A leucine on a strand of SsrA-binding protein lies in the middle of the site considered here, where three phenylalanines of a 64-residue minibinder gather around it. The target comes from Katanobacteria, and the binder meets it with two helices and a loop.

Target sequence: MATLATHKTALREYSILKTIEAGIALKGTEVKAAKSGHARISESYAKFNARGELMLINSYIGPYGKSTPAQQHHSYRTRTLLLNKRELQSLKANTAGKNLTIVPLRMYTVRQGLIKLELGLAKGKKEHDKRQAIKDRDSKRELDRTLKKYTH

Starting binder: QSAALARKAYDDISEEQLRSLKRTYREDGWSKDEVINFFARFAASEGKVLSERARERIRRYLDQ

Predicted starting complex, target first:
């Protein structure tokens, strides 16, 4: 078992409520590129589409240098995740109508020749929201002061 | 074949996952056997065996 990519800032950005392991459907060039260290998952997330399918969105897998351009995958393509039916329904129930997101925490290999993801059911941390609200308030105050100067 | 193997069978495949995988792998030119092998590897990673019932269900779905 080898780790291919890690979401290094996840625990700073999120509270992780539970984790689930998923398979990921990859093209042959994607498997080779990921095993060569060219996968990034820190800006990615998992979401159910309108058909109820769990997809990994905005994951980066770079080109594999030994393949021709016609054989290359699209680096940011949307990718299918595989879970057993029970886990899939549990994730669907846990995210329906709630302020939760599904984020990949780690990408790794298993001996069966499969690449898997550790997925986290995640809630965003309040400190980022407070900092953004303070910034917005300060910007508004600066604008108001400027306007008062000009109205005289 | 043992009753223990039957209890560890991986039959728990959703229609949503079949639909998504069929669409994805058709674009990659995967054969039916390659799709089935992917499910078999996933089952093995979960400590289970992809059952003959599940294999036949996947084949029928891919023929549609």
């Amino acid at each position: 078992m080898a780790t291919l990519a890690t979401h290094k800032t996840a625990l700073r950005e999120y509270s992780i409520l539970k984790t689930i392991e998923a398979g990921i459907a990859l093209k042959g060039t994607e498997v080779k590129a990921a095993k060569s260290g060219h996968a990034r998952i820190s800006e990615s997330y998992a979401k159910f589409n309108a058909r109820g399918e769990l997809m990994l969105i905005n994951s980066y897998i770079g080109p594999y240098g030994k393949s021709t351009p016609a054989q290359q995958h699209h680096s940011y393509r949307t990718r299918t995740l595989l879970l057993n039916k029970r886990e899939l329904q549990s994730l669907k129930a846990n995210t329906a109508g709630k302020n939760l997101t599904i984020v990949p925490l780690r990408m790794y290999t298993v001996r069966q020749g499969l690449i898997k993801l550790e997925l986290g059911l995640a809630k965003g941390k309040k400190e980022h929201d407070k900092r953004q609200a303070i910034k917005d308030r300060d910007s508004k105050r600066e604008l108001d002061r400027t306007l008062k100067k000009y109205t005289h | 074949q043992s009753a223990a193997l039957a209890r560890k069978a991986y039959d728990d495949i959703s229609e949503e996952q079949l639909r998504s995988l069929k669409r994805t792998y058709r674009e990659d030119g995967w054969s039916k056997d390659e799709v089935i092998n992917f499910f078999a590897r996933f089952a093995a990673s979960e400590g289970k065996v992809l059952s003959e019932r599940a294999r036949e269900r996947i084949r029928r779905y891919l023929d549609q």

Every structure and every gain, loss or tie described here is computed, not measured.

The central leucine is target L82, covered by F38, F39 and F42 of the binder's second helix. The first helix forms salt bridges with target K27, E53 and K92, and the loop before it rests on target N84 and K85. Each variant is made from the best design so far, called the parent, and compared with it. All changes are in the binder.

The first variant, D12->L, is predicted to bind worse. In the binder's loop, D12 lies against target K85 and hydrogen bonds to the backbone of target K85 and R86. Leucine keeps the bond between the two backbones and touches target N84, but its side chain cannot accept hydrogen bonds, which probably explains the loss.

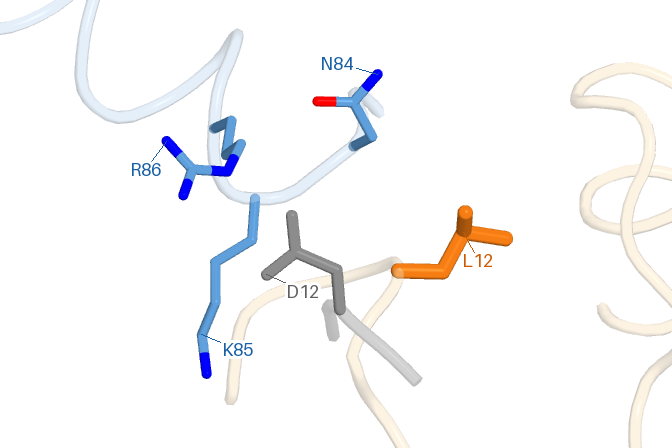
D12->L beside target N84, K85 and R86, with the old side chain in gray, the new one in orange and target residues in blue. Only one of the repeated predictions is pictured each time, with dashes for its possible hydrogen bonds; a bond that most other predictions lack is treated as absent in the text.

S20->I/E46->Q ranks far lower. In the parent, S20 of the first helix hydrogen bonds to target T80, while E46 of the second pairs with target K116, close to the acidic target E21 and E87. The variant cannot be placed reliably on the target. Either added bulk or the missing charge could be responsible.

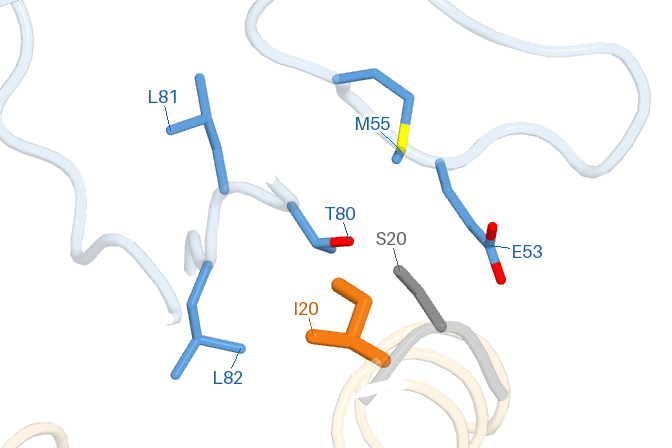
S20->I among target E53, M55, T80, L81 and L82.

A44->L is predicted to weaken binding greatly. The small alanine on the second helix rests against target Q112, and with leucine no dependable complex emerges. There may be too little room for a larger side chain.

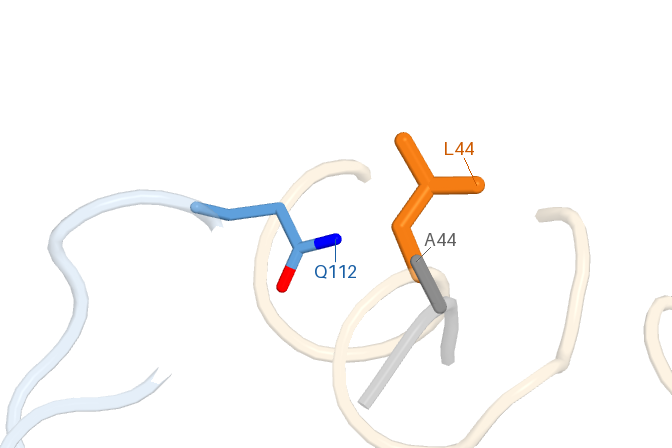
A44->L next to target Q112.

For R23->Q/F42->Y, the predicted effect is strongly negative. Binder R23 forms a salt bridge with target E53, and F42 nestles among target G23, L82, L83 and L114. Glutamine gives up the charge, while tyrosine brings a hydroxyl to a largely nonpolar patch. Either might explain why the binder's position becomes uncertain.

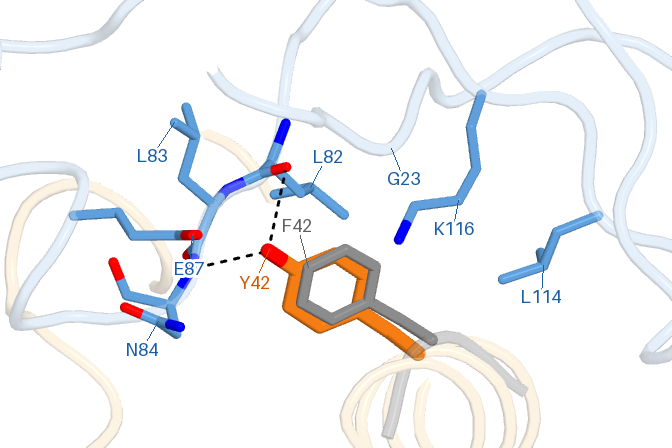
F42->Y with target G23, L82, L83, L114 and their neighbours.

D12->P/R41->Y is predicted to bind much worse. Proline has neither the carboxylate nor the backbone NH that D12 can offer the target's backbone. On the second helix, tyrosine puts a rigid ring where a flexible arginine lies along target Q112. No trustworthy arrangement results, and the two effects cannot be separated.

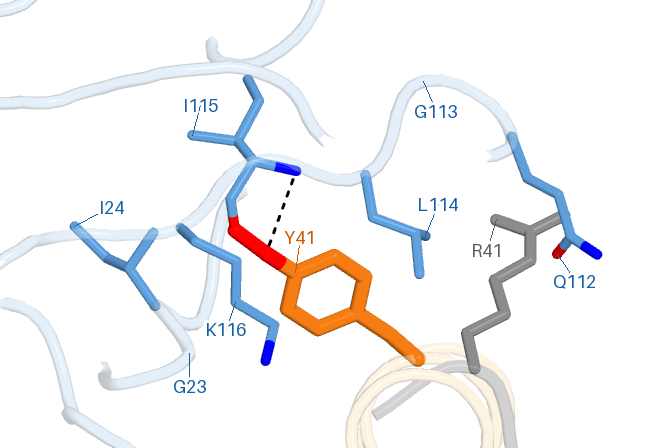
R41->Y near target Q112, G113 and L114.

T24->I is predicted to bind much better. Threonine on the first helix only grazes target T80, whereas isoleucine sits against both target A25 and T80. It keeps the branched shape but replaces the hydroxyl with a larger nonpolar group, which plausibly fills this spot better. Elsewhere, binder D12 gains a salt bridge to target K85, while D28 loses its bridge to target K27 and S20 eases away from target E53. This variant becomes the parent.

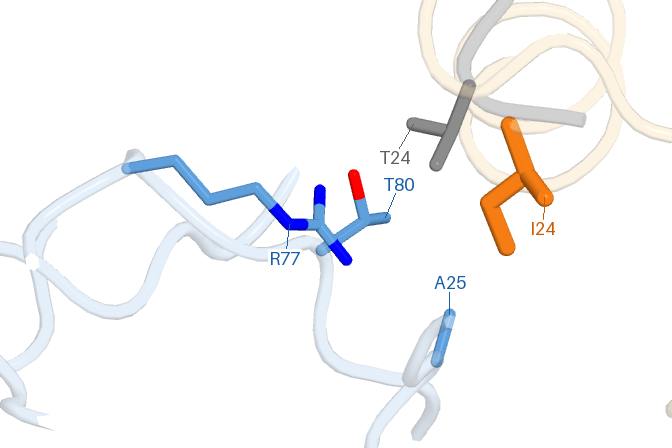
T24->I with target A25, R77 and T80.

Q17->K is predicted to be very harmful. From the first helix, Q17 touches target L82 and hydrogen bonds to the backbone of target L83. Lysine leaves the binding mode unresolved, perhaps because it replaces the amide with a positive charge near target K85.

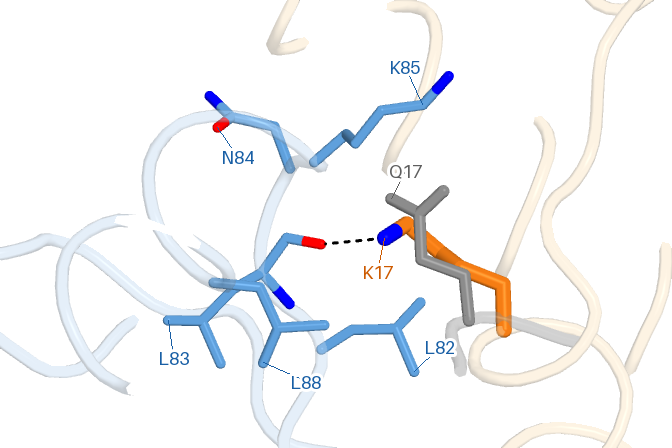
Q17->K beside target L82, L83, N84, K85 and L88.

I24->M ranks about level with the parent. Methionine reaches the same target residues, A25 and T80, suggesting that nonpolar coverage matters more here than exact shape. Binder W30 picks up a contact with target L26 as a few others fade, and the parent keeps isoleucine.

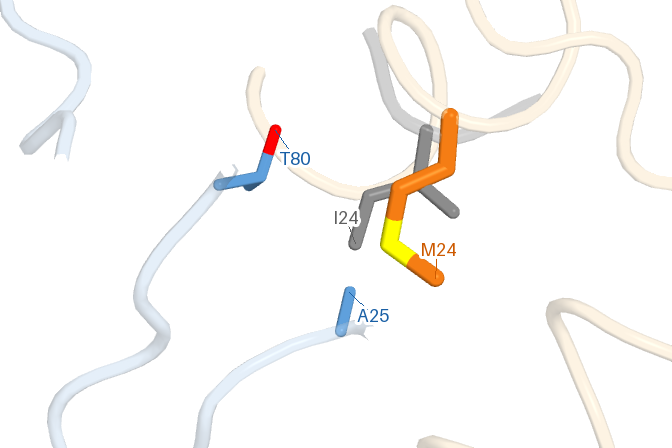
I24->M with target A25 and T80.

R19->I/S20->D is predicted to weaken binding sharply. On the first helix, R19 hydrogen bonds to the backbone of target R51 and lies against target R51 and E53, while S20 only skims the surface. The variant has no convincing placement. Isoleucine cannot make the arginine's hydrogen bond, and aspartate may be repelled by target E53.

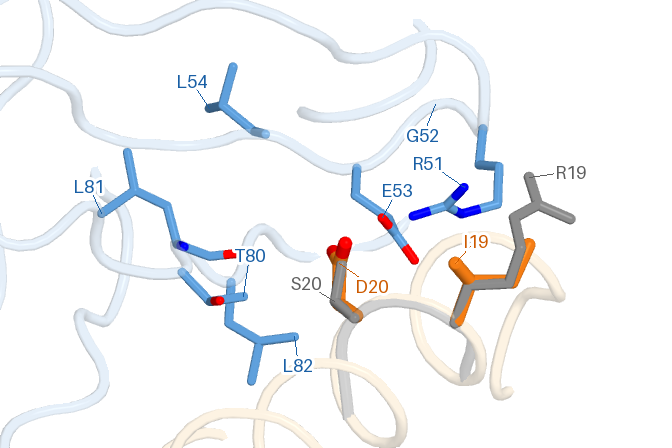
R19->I/S20->D laid onto the parent's pose, near target R51, E53 and T80.

Q17->I is predicted to be harmless, though no improvement. Isoleucine gives up the hydrogen bond to target L83 and leans on target N84 and K85 instead. That bond thus seems replaceable, and lysine's earlier result more likely reflects its charge. The parent retains glutamine.

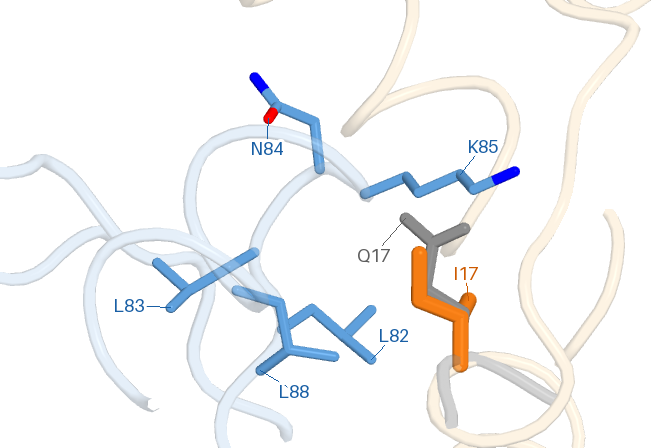
Q17->I among target L82, L83, N84, K85 and L88.

With E16->R/R19->M, the predicted effect is negative. E16 on the first helix pairs with target K92, so arginine turns an attraction into a meeting of like charges. Methionine preserves the packing on target R51 and E53 but loses the hydrogen bond to the R51 backbone. The new R16 takes over that bond, apparently without making up for the losses.

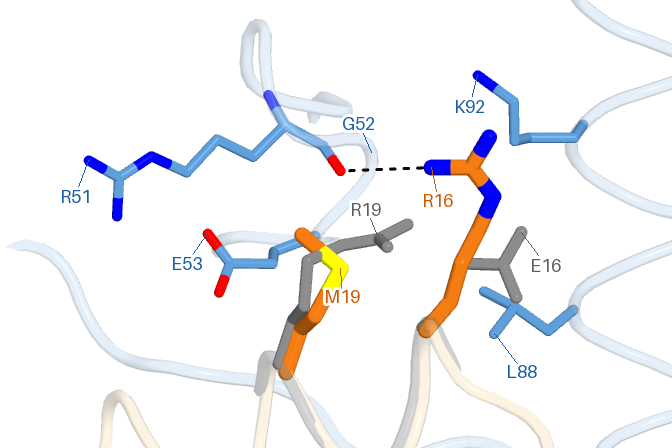
E16->R/R19->M with target R51, G52, E53, L88 and K92.

S20->V leaves predicted binding about the same. Valine makes fuller contact with target E53 and L82 than serine does, but binder D12 loses its packing and salt bridge with target K85. Gains and losses may cancel, and serine stays.

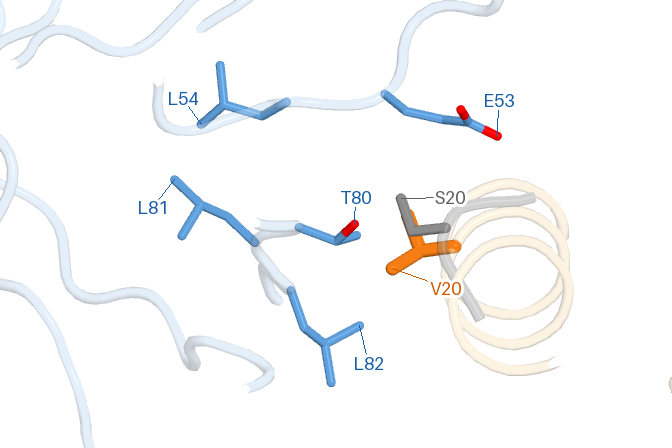
S20->V beside target E53, T80 and L82.

D28->K ranks far below the parent. At this stage, D28 of the first helix forms a salt bridge with target R77, and target K27 is also nearby. Lysine would face this basic patch with a positive charge of its own, a likely reason why no reliable complex is found.

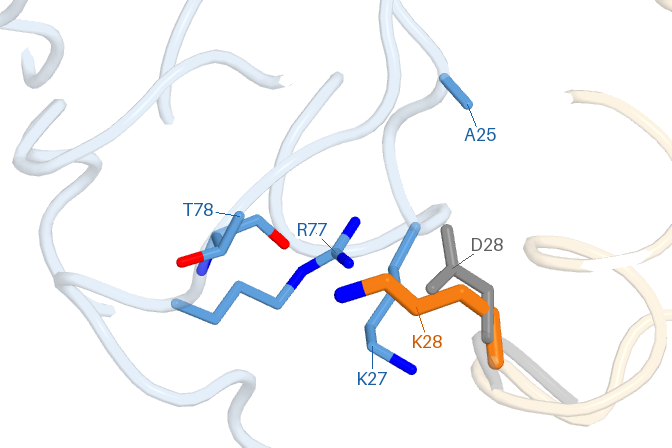
D28->K laid onto the parent's pose, near target K27 and R77.

F39->V/V49->R is predicted to strengthen binding. Valine on the second helix largely withdraws from target L82, and loop position 49 has no lasting target contact before or after. Meanwhile, binder F38 gains contact with target G23, F42 reaches target A22, and Y10 hydrogen bonds to target N84. A smaller residue may let the neighbouring rings settle, but neither change is tested alone, so the credit belongs to the pair. Both join I24 in the new parent.

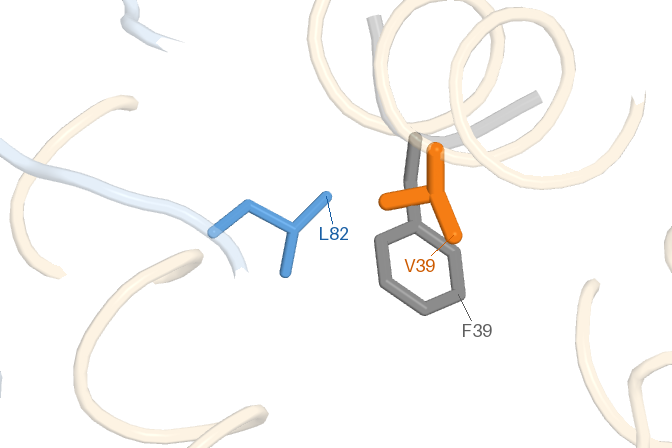
F39->V next to target L82.

S20->D/R23->L is predicted to bind far worse. Binder R23 pairs with target E53 and now also rests on target M55. The changes remove that positive partner and put an acid near the same glutamate, which may be why the binder finds no well-defined position.

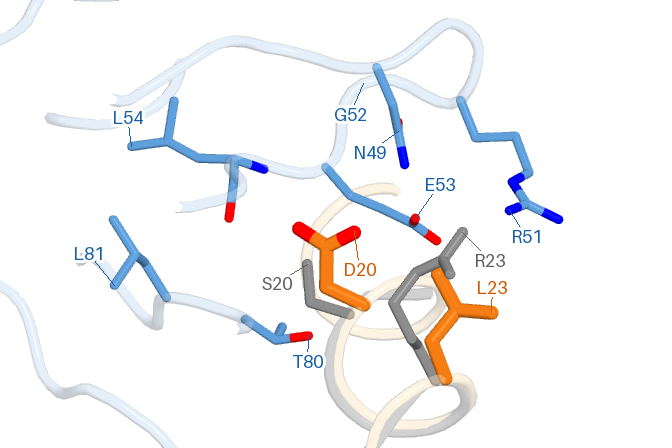
S20->D/R23->L laid onto the parent's pose, with target R51, E53 and T80.

S20->V, tried on the current parent, ranks lower. Valine touches target E53 but this time does not pack against target L82. Binder Y10 loses its hydrogen bond to target N84, and R19 its packing on target R51. A change that is neutral in one background can be costly in another.

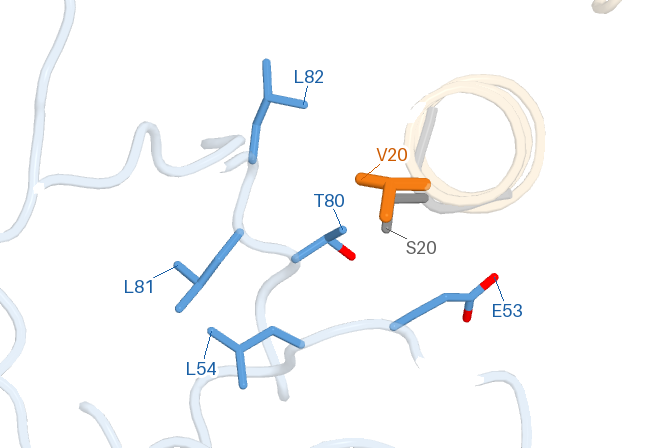
S20->V among target E53, L54, T80, L81 and L82.

The predicted effect of Y10->N/R41->S is strongly negative. In the binder's loop, the shorter asparagine loses tyrosine's hydrogen bond to target N84 and finds no stable substitute. Serine touches target L114 in place of arginine's contact with target Q112, and binder D12 loses its salt bridge to target K85. Two separate parts of the interface appear to loosen together.

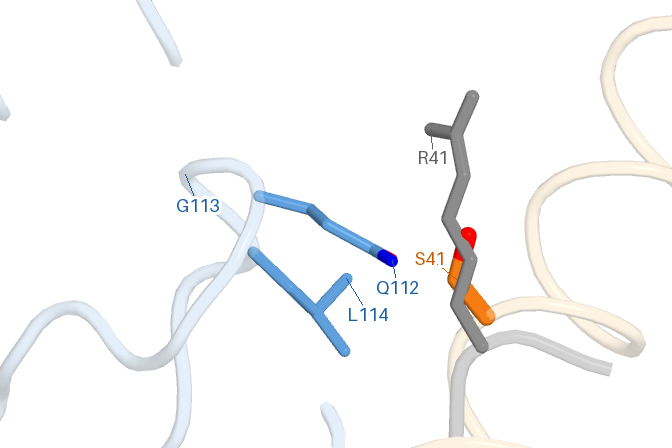
R41->S with target Q112, G113 and L114.

R23->L/W30->V is predicted to be highly harmful. Leucine lies against target E53 and M55 but cannot form the salt bridge. In the loop between the binder's helices, valine fails to reach target A25 as tryptophan does. Either loss could matter, as could the disappearance of binder Y10's hydrogen bond.

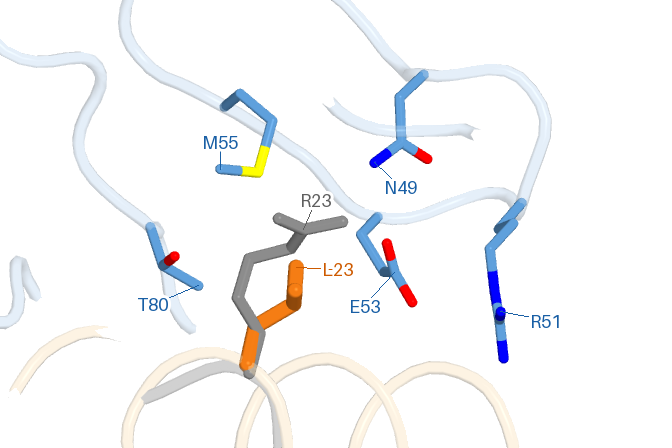
R23->L beside target R51, E53 and M55.

S20->V/D28->Q ranks much lower. Glutamine removes the charge that pairs with target R77, and the binder's placement becomes doubtful. Because valine at position 20 is already unfavorable in this parent, the drop cannot be assigned to the salt bridge alone.

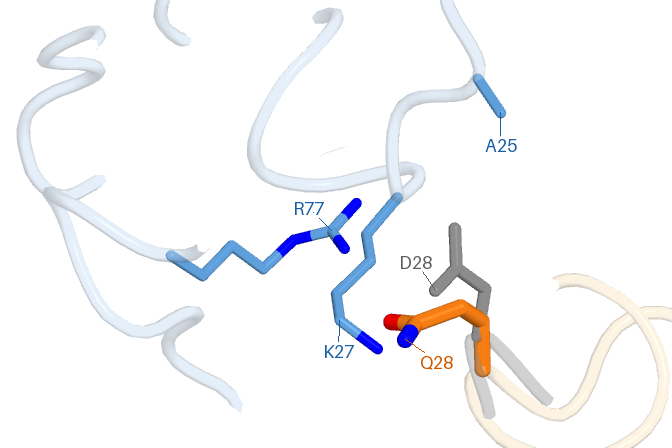
D28->Q laid onto the parent's pose, with target A25, K27 and R77.

The best design overall carries T24->I/F39->V/V49->R. It ranks far higher than the starting binder, and its interface is predicted with confidence.

Final binder: QSAALARKAYDDISEEQLRSLKRIYREDGWSKDEVINFVARFAASEGKRLSERARERIRRYLDQ

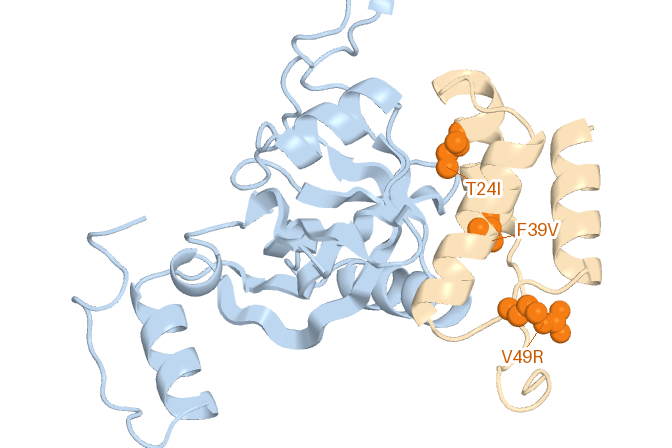
The final complex, with the target in pale blue, the binder in pale orange and the side chains of T24->I/F39->V/V49->R as orange spheres.

Against this target, the predictions favor a nonpolar centre. Binder F38 and F42 cover target G23, L82 and L114, and isoleucine or methionine at binder position 24 spans target A25 and T80, the clearest single lesson here. A third ring at position 39 is dispensable, at least when valine comes with R49.

Around that centre, the favored design matches the target's charges: binder D12, E16, D28 and E46 face target K85, K92, R77 and K116 respectively, and binder R23 faces target E53. It also keeps Y10 and R19 for hydrogen bonds and W30 and R41 for packing. Of these positions, only 12 and 28 are tested singly, so the case for the others is less direct.

The predictions argue against lysine at binder positions 17 and 28, leucine at 12 or 44, and changes that strip away the surrounding salt bridges. Position 17 accepts glutamine or isoleucine, while position 20 is best left as a small serine, which no tested replacement improves on.